# Sequence changes in a nanobody against a Brevundimonas Tat pathway signal protein

The target was a Tat pathway signal protein from Brevundimonas, or possibly one domain of it: MTGGSGGGGGGARQTYIQIGTSTANFSRAGGRRGVLTVETGLDVADTDLHARALQSAPRLRAAYNTVITRVAAGLRGDSPPDVERLARELQAATDQALGRAGARFLLGTVMAF

The starting nanobody, numbered sequentially along its chain, was: QVQLVESGGGLVQAGGSLRLSCAASGSIFRIYYMGWYRQAPGKQRELVATINSDGITKYADSVKGRFTISRDNAKNTVYLQMNSLKPEDTAVYYCRHLIRERGGWALYWGQGTQVTVSS

Structure prediction before any mutation:
């Protein structure tokens, strides 16, 4: 999406907000330490909600860290992370932190090594 | 490191067809879960279709019966056959894959390919 489009290109405004990268430890097979890393962001079309989300970024990051820590605690051995559950729970945390629906949580890169 | 590259987008008339490809390259043991997402200008990104390692597919309601996802594990490639295209299908299409790498798991996004459907 290119920036700088004038009024005739009304949909050119950046709707994406990068919230940040969250990490949590988990136990790999054999007792080795693994790290779950999740890039988090939002796609928010509504202008007022977009502004609220920007202002709420620290609270969103904290809520996401809580979810990601809980998911990491449930990771087992060499099983793939449950990316559908992760996206669902992070969406729920988004809605709760913002007090309404409308901000689409976007699950970015996920690493579990 | 794994990279995902989409191709096959372009301009097509309503009612036409396109086939998108997403090739994964790099140190890949196995691709577990493959998916297509799309984002129209001014709209939120949405899921289009997924296929898991067992071949089980899921589709967004708006594309059921018109789009077909498939995978070629030998080429580490996922395809999206898009038939009966409508102007509402105009968007940047992104692939996203959950991949087994040496030492763990990673979910990657592609860079996107533009699909434009003219009336």
């Amino acid at each position: 999406m290119t920036g700088g489009s004038g009024g005739g290109g009304g949909g050119a405004r950046q709707t994406y907000i990068q919230i940040g990268t969250s990490t949590a430890n988990f136990s790999r097979a054999g007792g080795r330490r693994g790290v779950l890393t999740v890039e988090t962001g939002l796609d928010v079309a509504d202008t007022d909600l977009h502004a609220r989300a920007l202002q709420s970024a620290p609270r969103l990051r904290a809520a996401y860290n809580t979810v990601i820590t809980r998911v990491a605690a449930g990771l087992r051995g060499d099983s793939p992370p449950d990316v559908e559950r992760l996206a669902r729970e992070l969406q729920a945390a988004t809605d709760q932190a913002l007090g309404r629906a409308g901000a689409r949580f976007l699950l970015g890169t996920v690493m579990a090594f | 490191q794994v990279q995902l590259v989409e191709s096959g987008g372009g301009l097509v008339q309503a009612g036409g067809s396109l086939r998108l490809s997403c090739a994964a390259s790099g140190s890949i043991f196995r691709i577990y879960y493959m998916g297509w997402y799309r984002q129209a200008p001014g709209k939120q990104r949405e899921l289009v279709a997924t296929i898991n390692s067992d071949g089980i597919t899921k589709y967004a309601d708006s594309v059921k019966g018109r789009f077909t996802i498939s995978r070629d594990n030998a080429k580490n490639t996922v395809y999206l056959q898009m038939n009966s295209l409508k102007p509402e299908d105009t968007a940047v299409y992104y692939c996203r894959h959950l991949i087994r790498e040496r030492g763990g798991w990673a979910l990657y996004w592609g860079q996107g390919t533009q699909v434009t459907v003219s009336s």

All structures and outcomes here are computed predictions, not measurements.

Trial 1. G104->K + A106->M + L107->I, all in the binder's CDR3, had a strongly negative predicted effect. Binder G104 had grazed target A112 and F113, and binder A106 had rested on F113. Binder L107 had packed against target L107 and V110 while pairing with the V110 backbone. The variant had no reliable pose, so crowding by the longer side chains or a poor fit of the branched isoleucine was only a possibility. The starting design remained the running best.

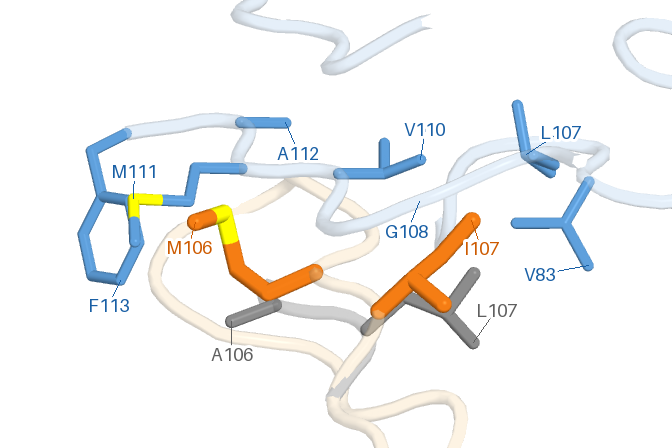
L107->I and A106->M laid onto the earlier pose beside target V83, L107 and V110 to F113, with old side chains gray, new ones orange and target residues blue. Each close-up shows one of several predicted models, with close polar atoms joined by dashes; the description keeps to bonds found in a majority of the models.

Trial 2. With R102->Y + G104->A + L107->I, the modelled interaction became much weaker. Binder R102 and G104 had only brushed the target's end, around F113, whereas binder L107 had been well seated. No dependable pose emerged. Like trial 1, this variant removed a flexible CDR3 glycine and put isoleucine at 107, making both suspects without separating them.

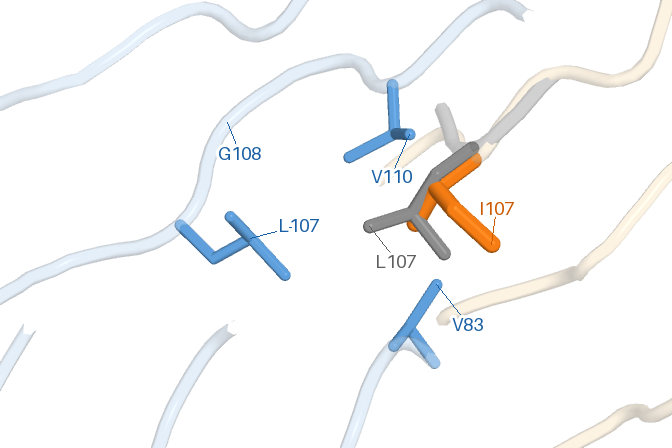
L107->I near target V83, L107, G108 and V110.

Trial 3. R100->Y + W105->I weakened the modelled interaction sharply. Binder R100 had formed a salt bridge with target D78. Binder W105 had lain across target S79, P80 and P81, hydrogen-bonded to the backbone of D78 and S79, and paired its own backbone with A112. The complex could no longer be placed with confidence. Tyrosine lacks arginine's charge and isoleucine lacks tryptophan's ring, so either loss could have mattered.

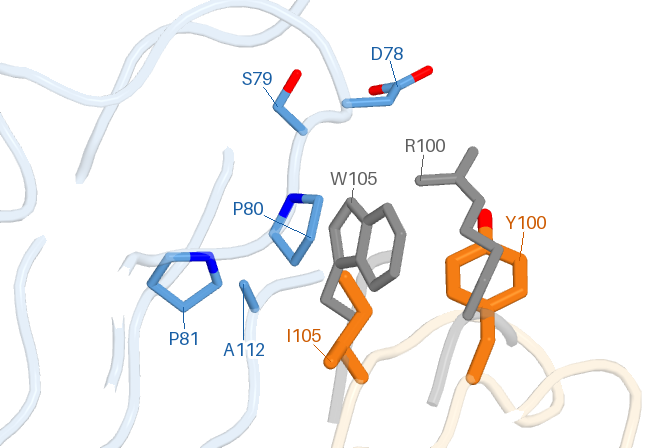
W105->I and R100->Y beside target D78 to P81 and A112.

Trial 4. The predicted effect of L98->I + G104->T was large and negative. In CDR3, L98 had packed on target P81 and V83, and G104 had sat at the edge of target A112 and F113. The variant's pose was uncertain. Both new residues branch next to the backbone, which may have restricted the loop's shape.

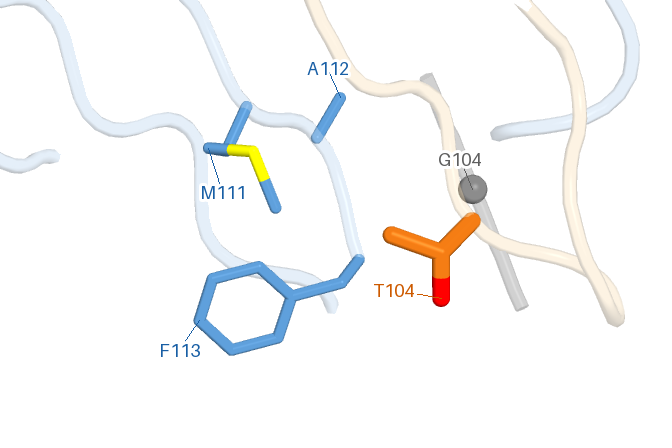
G104->T near target M111, A112 and F113.

Trial 5. R96->Y + G103->S + A106->G left the modelled interaction essentially unchanged. In CDR3, position 96 lost its faint touch on target L107, S103 gained a backbone hydrogen bond to target R28, and G106 gave up alanine's packing on target F113. Elsewhere, binder W105, Y108 and W109 gained contacts with target G77, T109 and T2, respectively, while binder Y33 and K58 lost their hydrogen bond and salt bridge to target E84. Gains and losses may have cancelled, and the starting design was kept.

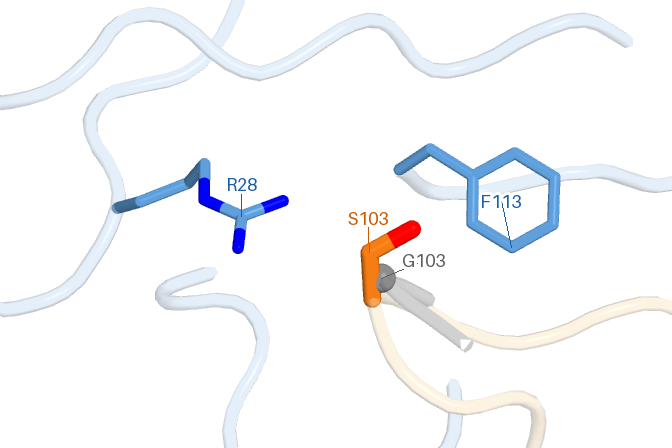
G103->S beside target R28 and F113.

Trial 6. Y32->W + R100->Y + L107->S made the modelled interaction far weaker. Y32, in CDR1, had packed on target P80. The variant enlarged that ring, removed the charge facing target D78, and offered a small polar serine to the hydrophobic target L107 and V110. Each was a plausible cost, but no trustworthy pose was available to distinguish them.

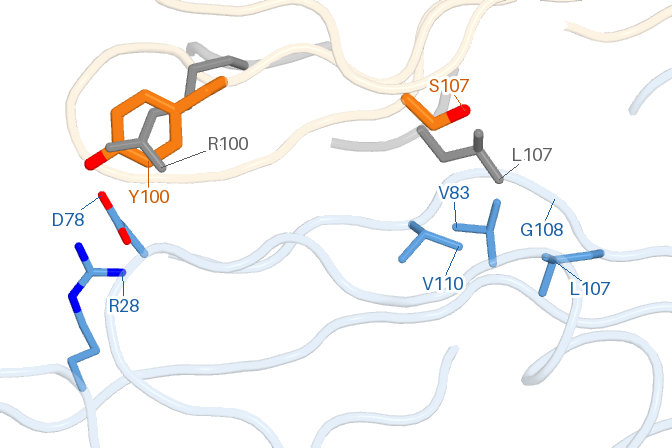
L107->S and R100->Y with target D78, V83, L107 and V110.

Trial 7. Y33->E had a positive predicted effect and became the running best. In CDR1, Y33 had hydrogen-bonded to target E84, whereas the glutamate made no steady contact. Binder W105 gained a hydrogen bond to the target G77 backbone, binder L107 reached target V83, and binder Y108 packed on target T109. Framework Q44 lost its contacts with target D43 and G102. An acid near another acid would hardly help directly, so the benefit probably came from CDR3 settling more closely against the target.

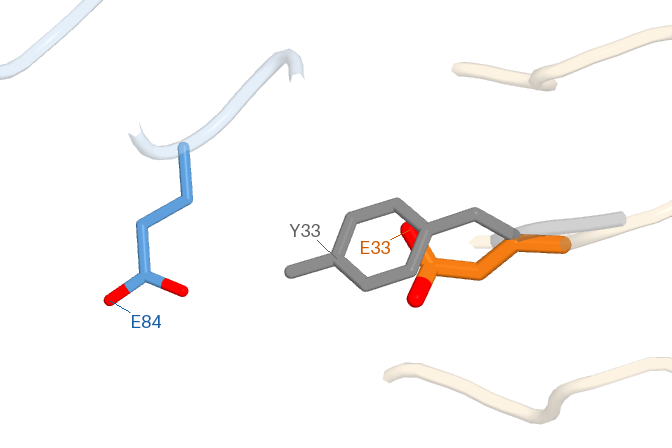
Y33->E near target E84.

Trial 8. A106->P produced a large negative predicted effect. Binder A106 had packed on target F113, between two CDR3 residues that paired with the target's backbone, and the proline variant had no convincing pose. Since glycine had been tolerated here in trial 5, lost packing alone seemed an unlikely cause. Proline's rigid ring and missing backbone NH more probably disturbed the strand-like pairing.

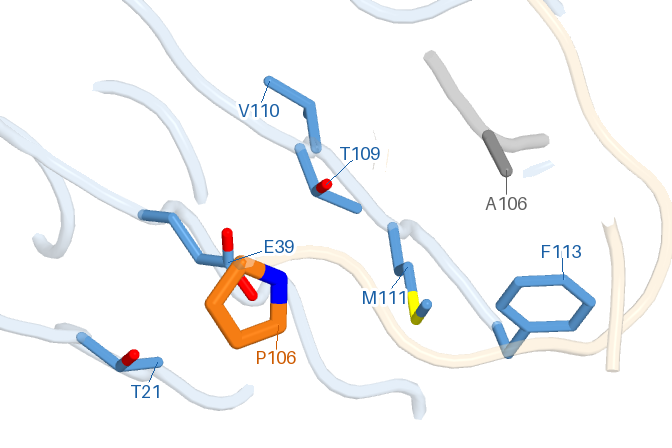
A106->P laid onto the earlier pose near target T21, E39, T109 to M111 and F113.

Trial 9. The modelled interaction grew stronger with R30->F + I56->S, and both changes joined E33 in the running best. Neither binder position, 30 in CDR1 or 56 in CDR2, held a steady target contact before or after. The contacts therefore did not explain the gain, and neither change could be credited alone.

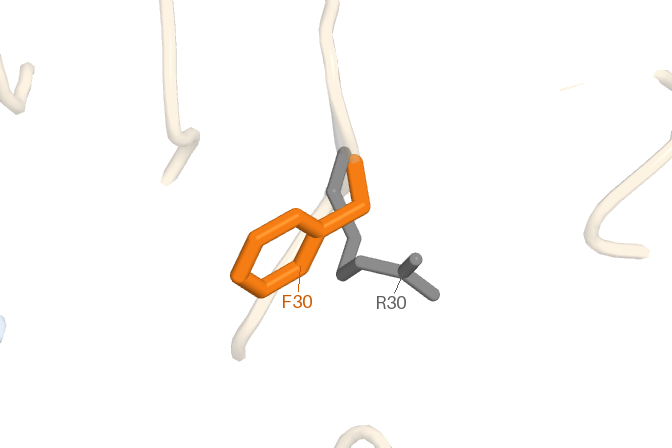
R30->F, with no target residue close enough to be drawn.

Trial 10. R100->P left the modelled interaction much weaker. In the running best, binder R100 hydrogen-bonded to the backbone of target G77, having bridged to D78 in the starting design. The variant lacked a credible pose. Proline can supply neither contact and also constrains the backbone, so it may have cost CDR3 both a link to this target loop and its shape.

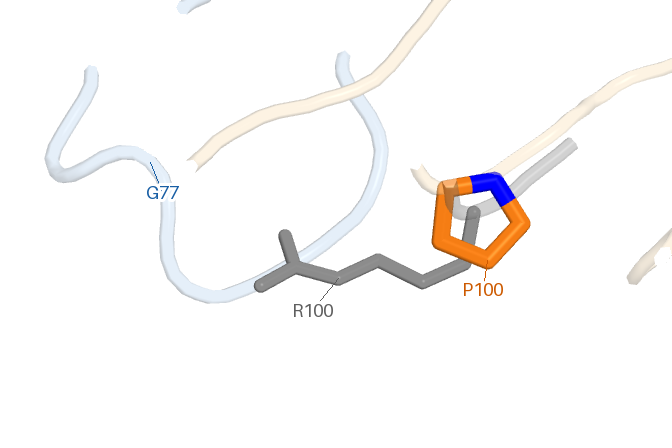
R100->P near target G77.

Trial 11. For R96->K + L107->M + Y108->I, the predicted effect was strongly negative. Binder R96 by now formed a salt bridge with target E84, but lysine, despite its matching charge, only grazed target V83. Binder I108 lost tyrosine's packing on target T109 and M111, and binder L98 came away from target P81. Binder M107 kept leucine's contacts with target V83, L107 and V110. This pointed toward positions 96 and 108, although neither was isolated and the tyrosine at 96 had been tolerated in trial 5, before the bridge existed.

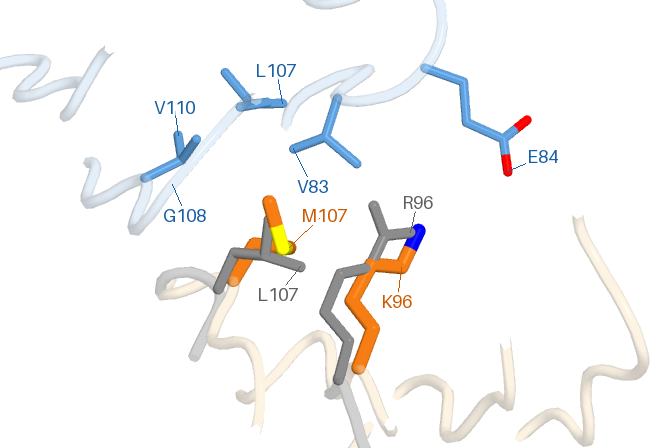
L107->M and R96->K beside target V83, E84, L107 and V110.

Trial 12. W105->L + L107->Y greatly weakened the modelled interaction. Binder W105 had covered target S79 to P81 and hydrogen-bonded to the G77 and S79 backbone, while binder L107 had nestled among target V83, L107 and V110. No firm pose was found. Leucine may have been too small and nonpolar for the first site, and tyrosine too bulky for the second.

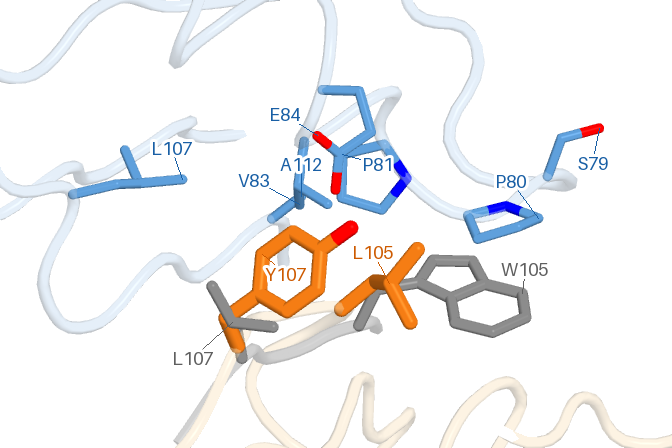
W105->L and L107->Y laid onto the earlier pose near target S79 to P81, V83, L107 and A112.

Trial 13. A large negative predicted effect followed E101->N + L107->E. In CDR3, E101 had packed on target F113 and L107 on the hydrophobic patch around target V110. The variant could not be positioned reliably. Burying a charge in that patch was the likelier problem, since glutamate would shed water without finding a partner, but the shorter asparagine could also have contributed.

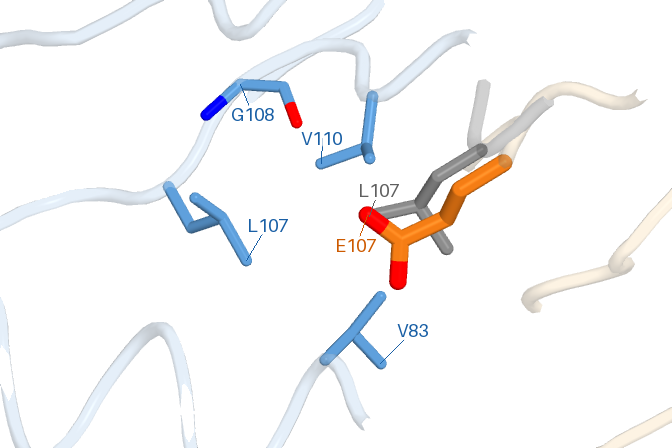
L107->E facing target V83, L107, G108 and V110.

Trial 14. L107->H, on its own, made the modelled interaction far weaker. The histidine kept the packing and backbone pairing with target V110 and the contact with V83, and it added a hydrogen bond to the target P81 backbone. However, it lost target L107 and the pose shifted. Binder Y32, Q44 and R96 parted from target P80, R104 and E84, respectively. A polar ring apparently could not fill this hydrophobic site as leucine had, and the new hydrogen bond did not compensate.

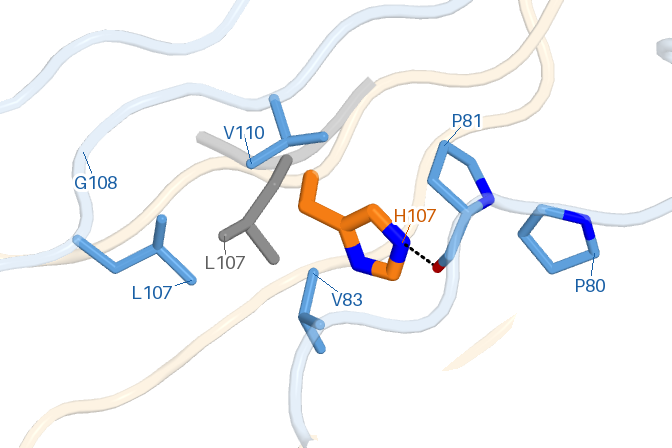
L107->H among target P80, P81, V83, L107 and V110.

Trial 15. The predicted effect of W105->A was strongly negative, and no reliable pose remained. Alanine could in principle still pair with the backbone of target A112, but it had no ring to cover target P80 and P81 and no side-chain donor for the loop at G77 and S79. This single change implicated the binder's tryptophan side chain itself, consistent with trials 3 and 12.

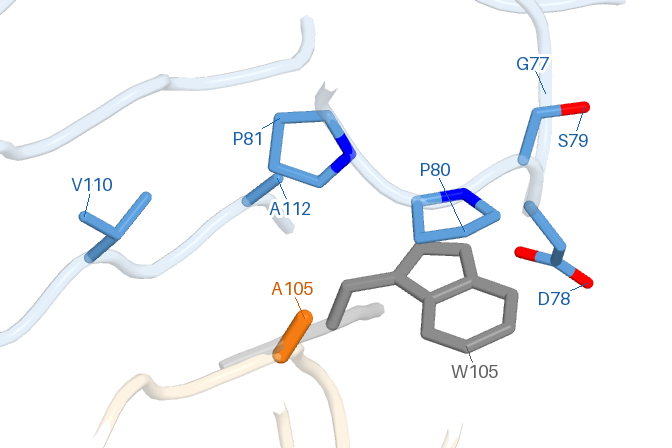
W105->A beside target G77 to P81, V110 and A112.

Trial 16. F29->D + I99->V + E101->Q strengthened the modelled interaction, and all three passed into the running best. Binder positions 29, in CDR1, and 99, in CDR3, had no steady target contact in either form. Binder Q101 packed on target F113 as glutamate had, while binder G103 lost a backbone hydrogen bond to target R28. A neutral amide may have suited the target's terminal phenylalanine better than an acid, but the contacts showed no clear cause and no change was tested alone.

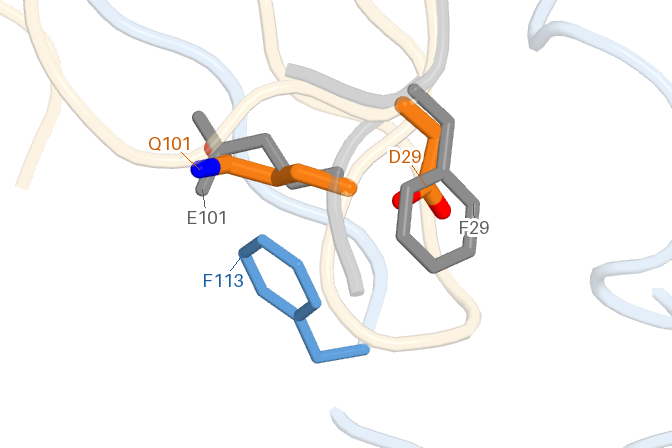
E101->Q and F29->D, with target F113.

Trial 17. With L98->V + W105->M, the modelled interaction fell off steeply and the pose became uncertain. Binder L98 had packed on target P81, which binder W105 also covered. Valine has less reach than leucine, and methionine has neither tryptophan's flat face nor its NH. Given trial 15, losing the tryptophan could have been enough, so the cost of valine stayed unresolved.

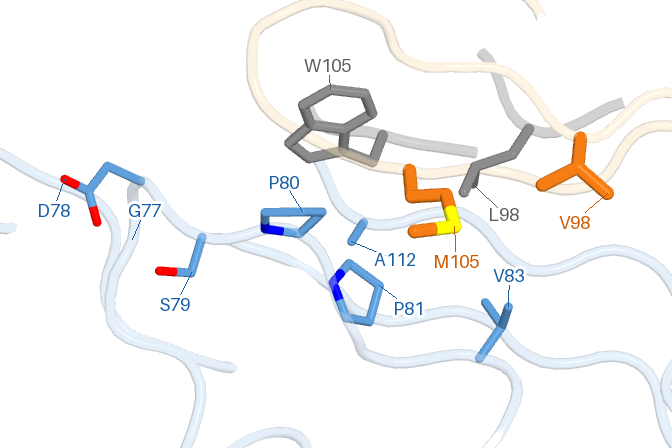
W105->M and L98->V near target G77 to P81, V83 and A112.

Trial 18. Y32->I had a large negative predicted effect. The CDR1 tyrosine had packed on target P80, and isoleucine made no lasting contact. Binder R100 and W105 also lost their hydrogen bonds to target G77, and binder Y108 left target M111. New contacts from binder G103 to target R28 and from W105 to target A112 did not make up for this. Aromatic rings stack well on proline, and this one may also have helped keep CDR3 in position.

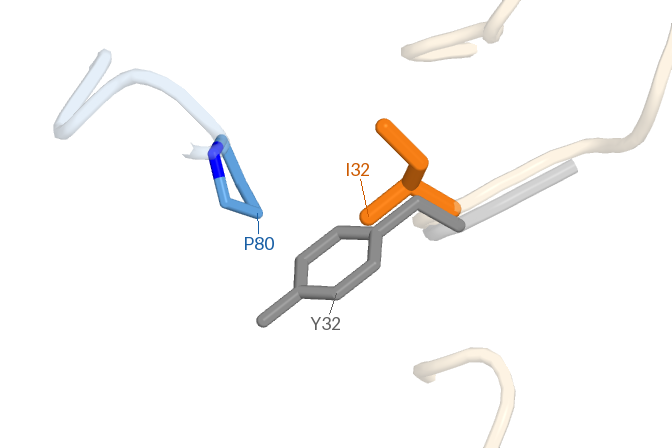
Y32->I beside target P80.

Trial 19. The predicted effect of F30->G + M34->Q + D54->G was roughly neutral, and the running best was retained. None of these CDR1 and CDR2 positions held a steady target contact before or after, although binder L98 lost its packing on target P81. The result suggested that the phenylalanine introduced in trial 9 was not essential, at least alongside these other changes.

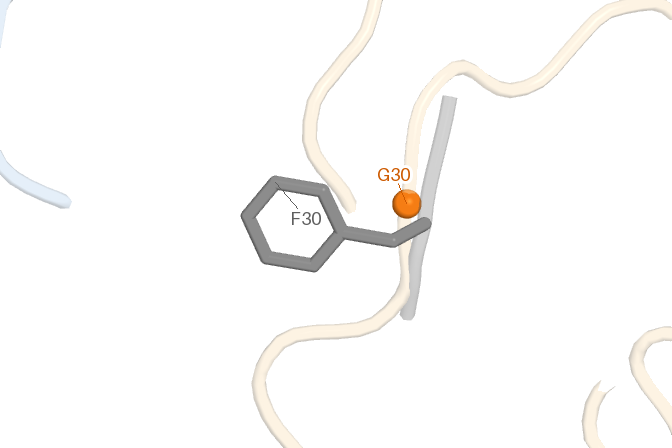
F30->G, with no target residue near enough to be drawn.

The best design overall came from trial 16 and carried F29->D + R30->F + Y33->E + I56->S + I99->V + E101->Q. Its interface was predicted with confidence, and its modelled interaction was far stronger than that of the starting design.

Its sequence was: QVQLVESGGGLVQAGGSLRLSCAASGSIDFIYEMGWYRQAPGKQRELVATINSDGSTKYADSVKGRFTISRDNAKNTVYLQMNSLKPEDTAVYYCRHLVRQRGGWALYWGQGTQVTVSS

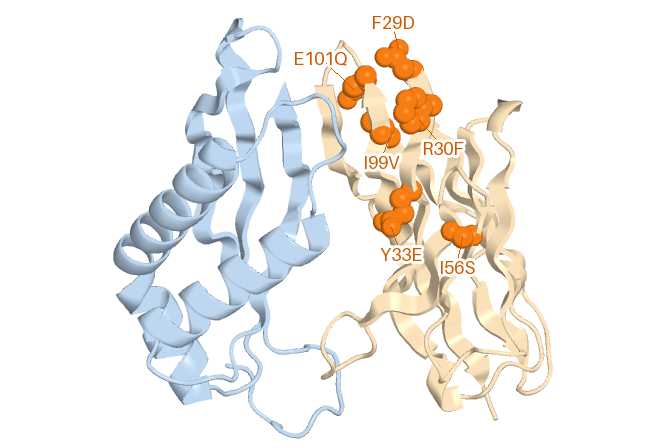
The whole final complex, with the target pale blue, the binder pale orange and the side chains that differ from the start as orange spheres.

Against this target, the predictions favored a CDR3 that paired with the strand ending at target F113 while gripping the loop from target G77 to P81. Single changes gave the clearest support for tryptophan at binder 105 and tyrosine at 32 against the target's prolines, and for a hydrophobic leucine at 107 against target V83, L107 and V110. They also favored a small residue other than proline at binder 106, and arginine over proline at 100, next to target G77.

Evidence from combined changes was less direct, but it favored keeping binder R96 opposite target E84, Y108 on target T109 and M111, L98 near target P81, and glycine at 104. Binder Q101 and R102 packed on target F113. Framework Q39, Q44 and W109 contacted target D43, R104 and L107 to G108, respectively, but were never varied. The predicted gains came mostly from changes outside the central contacts, including glutamate at binder 33, even though it ended up close to the like charge of target E84.

The predictions favored avoiding proline at binder 100 or 106, smaller non-aromatic side chains at 32 or 105, and polar, charged or bulky aromatic ones at 107.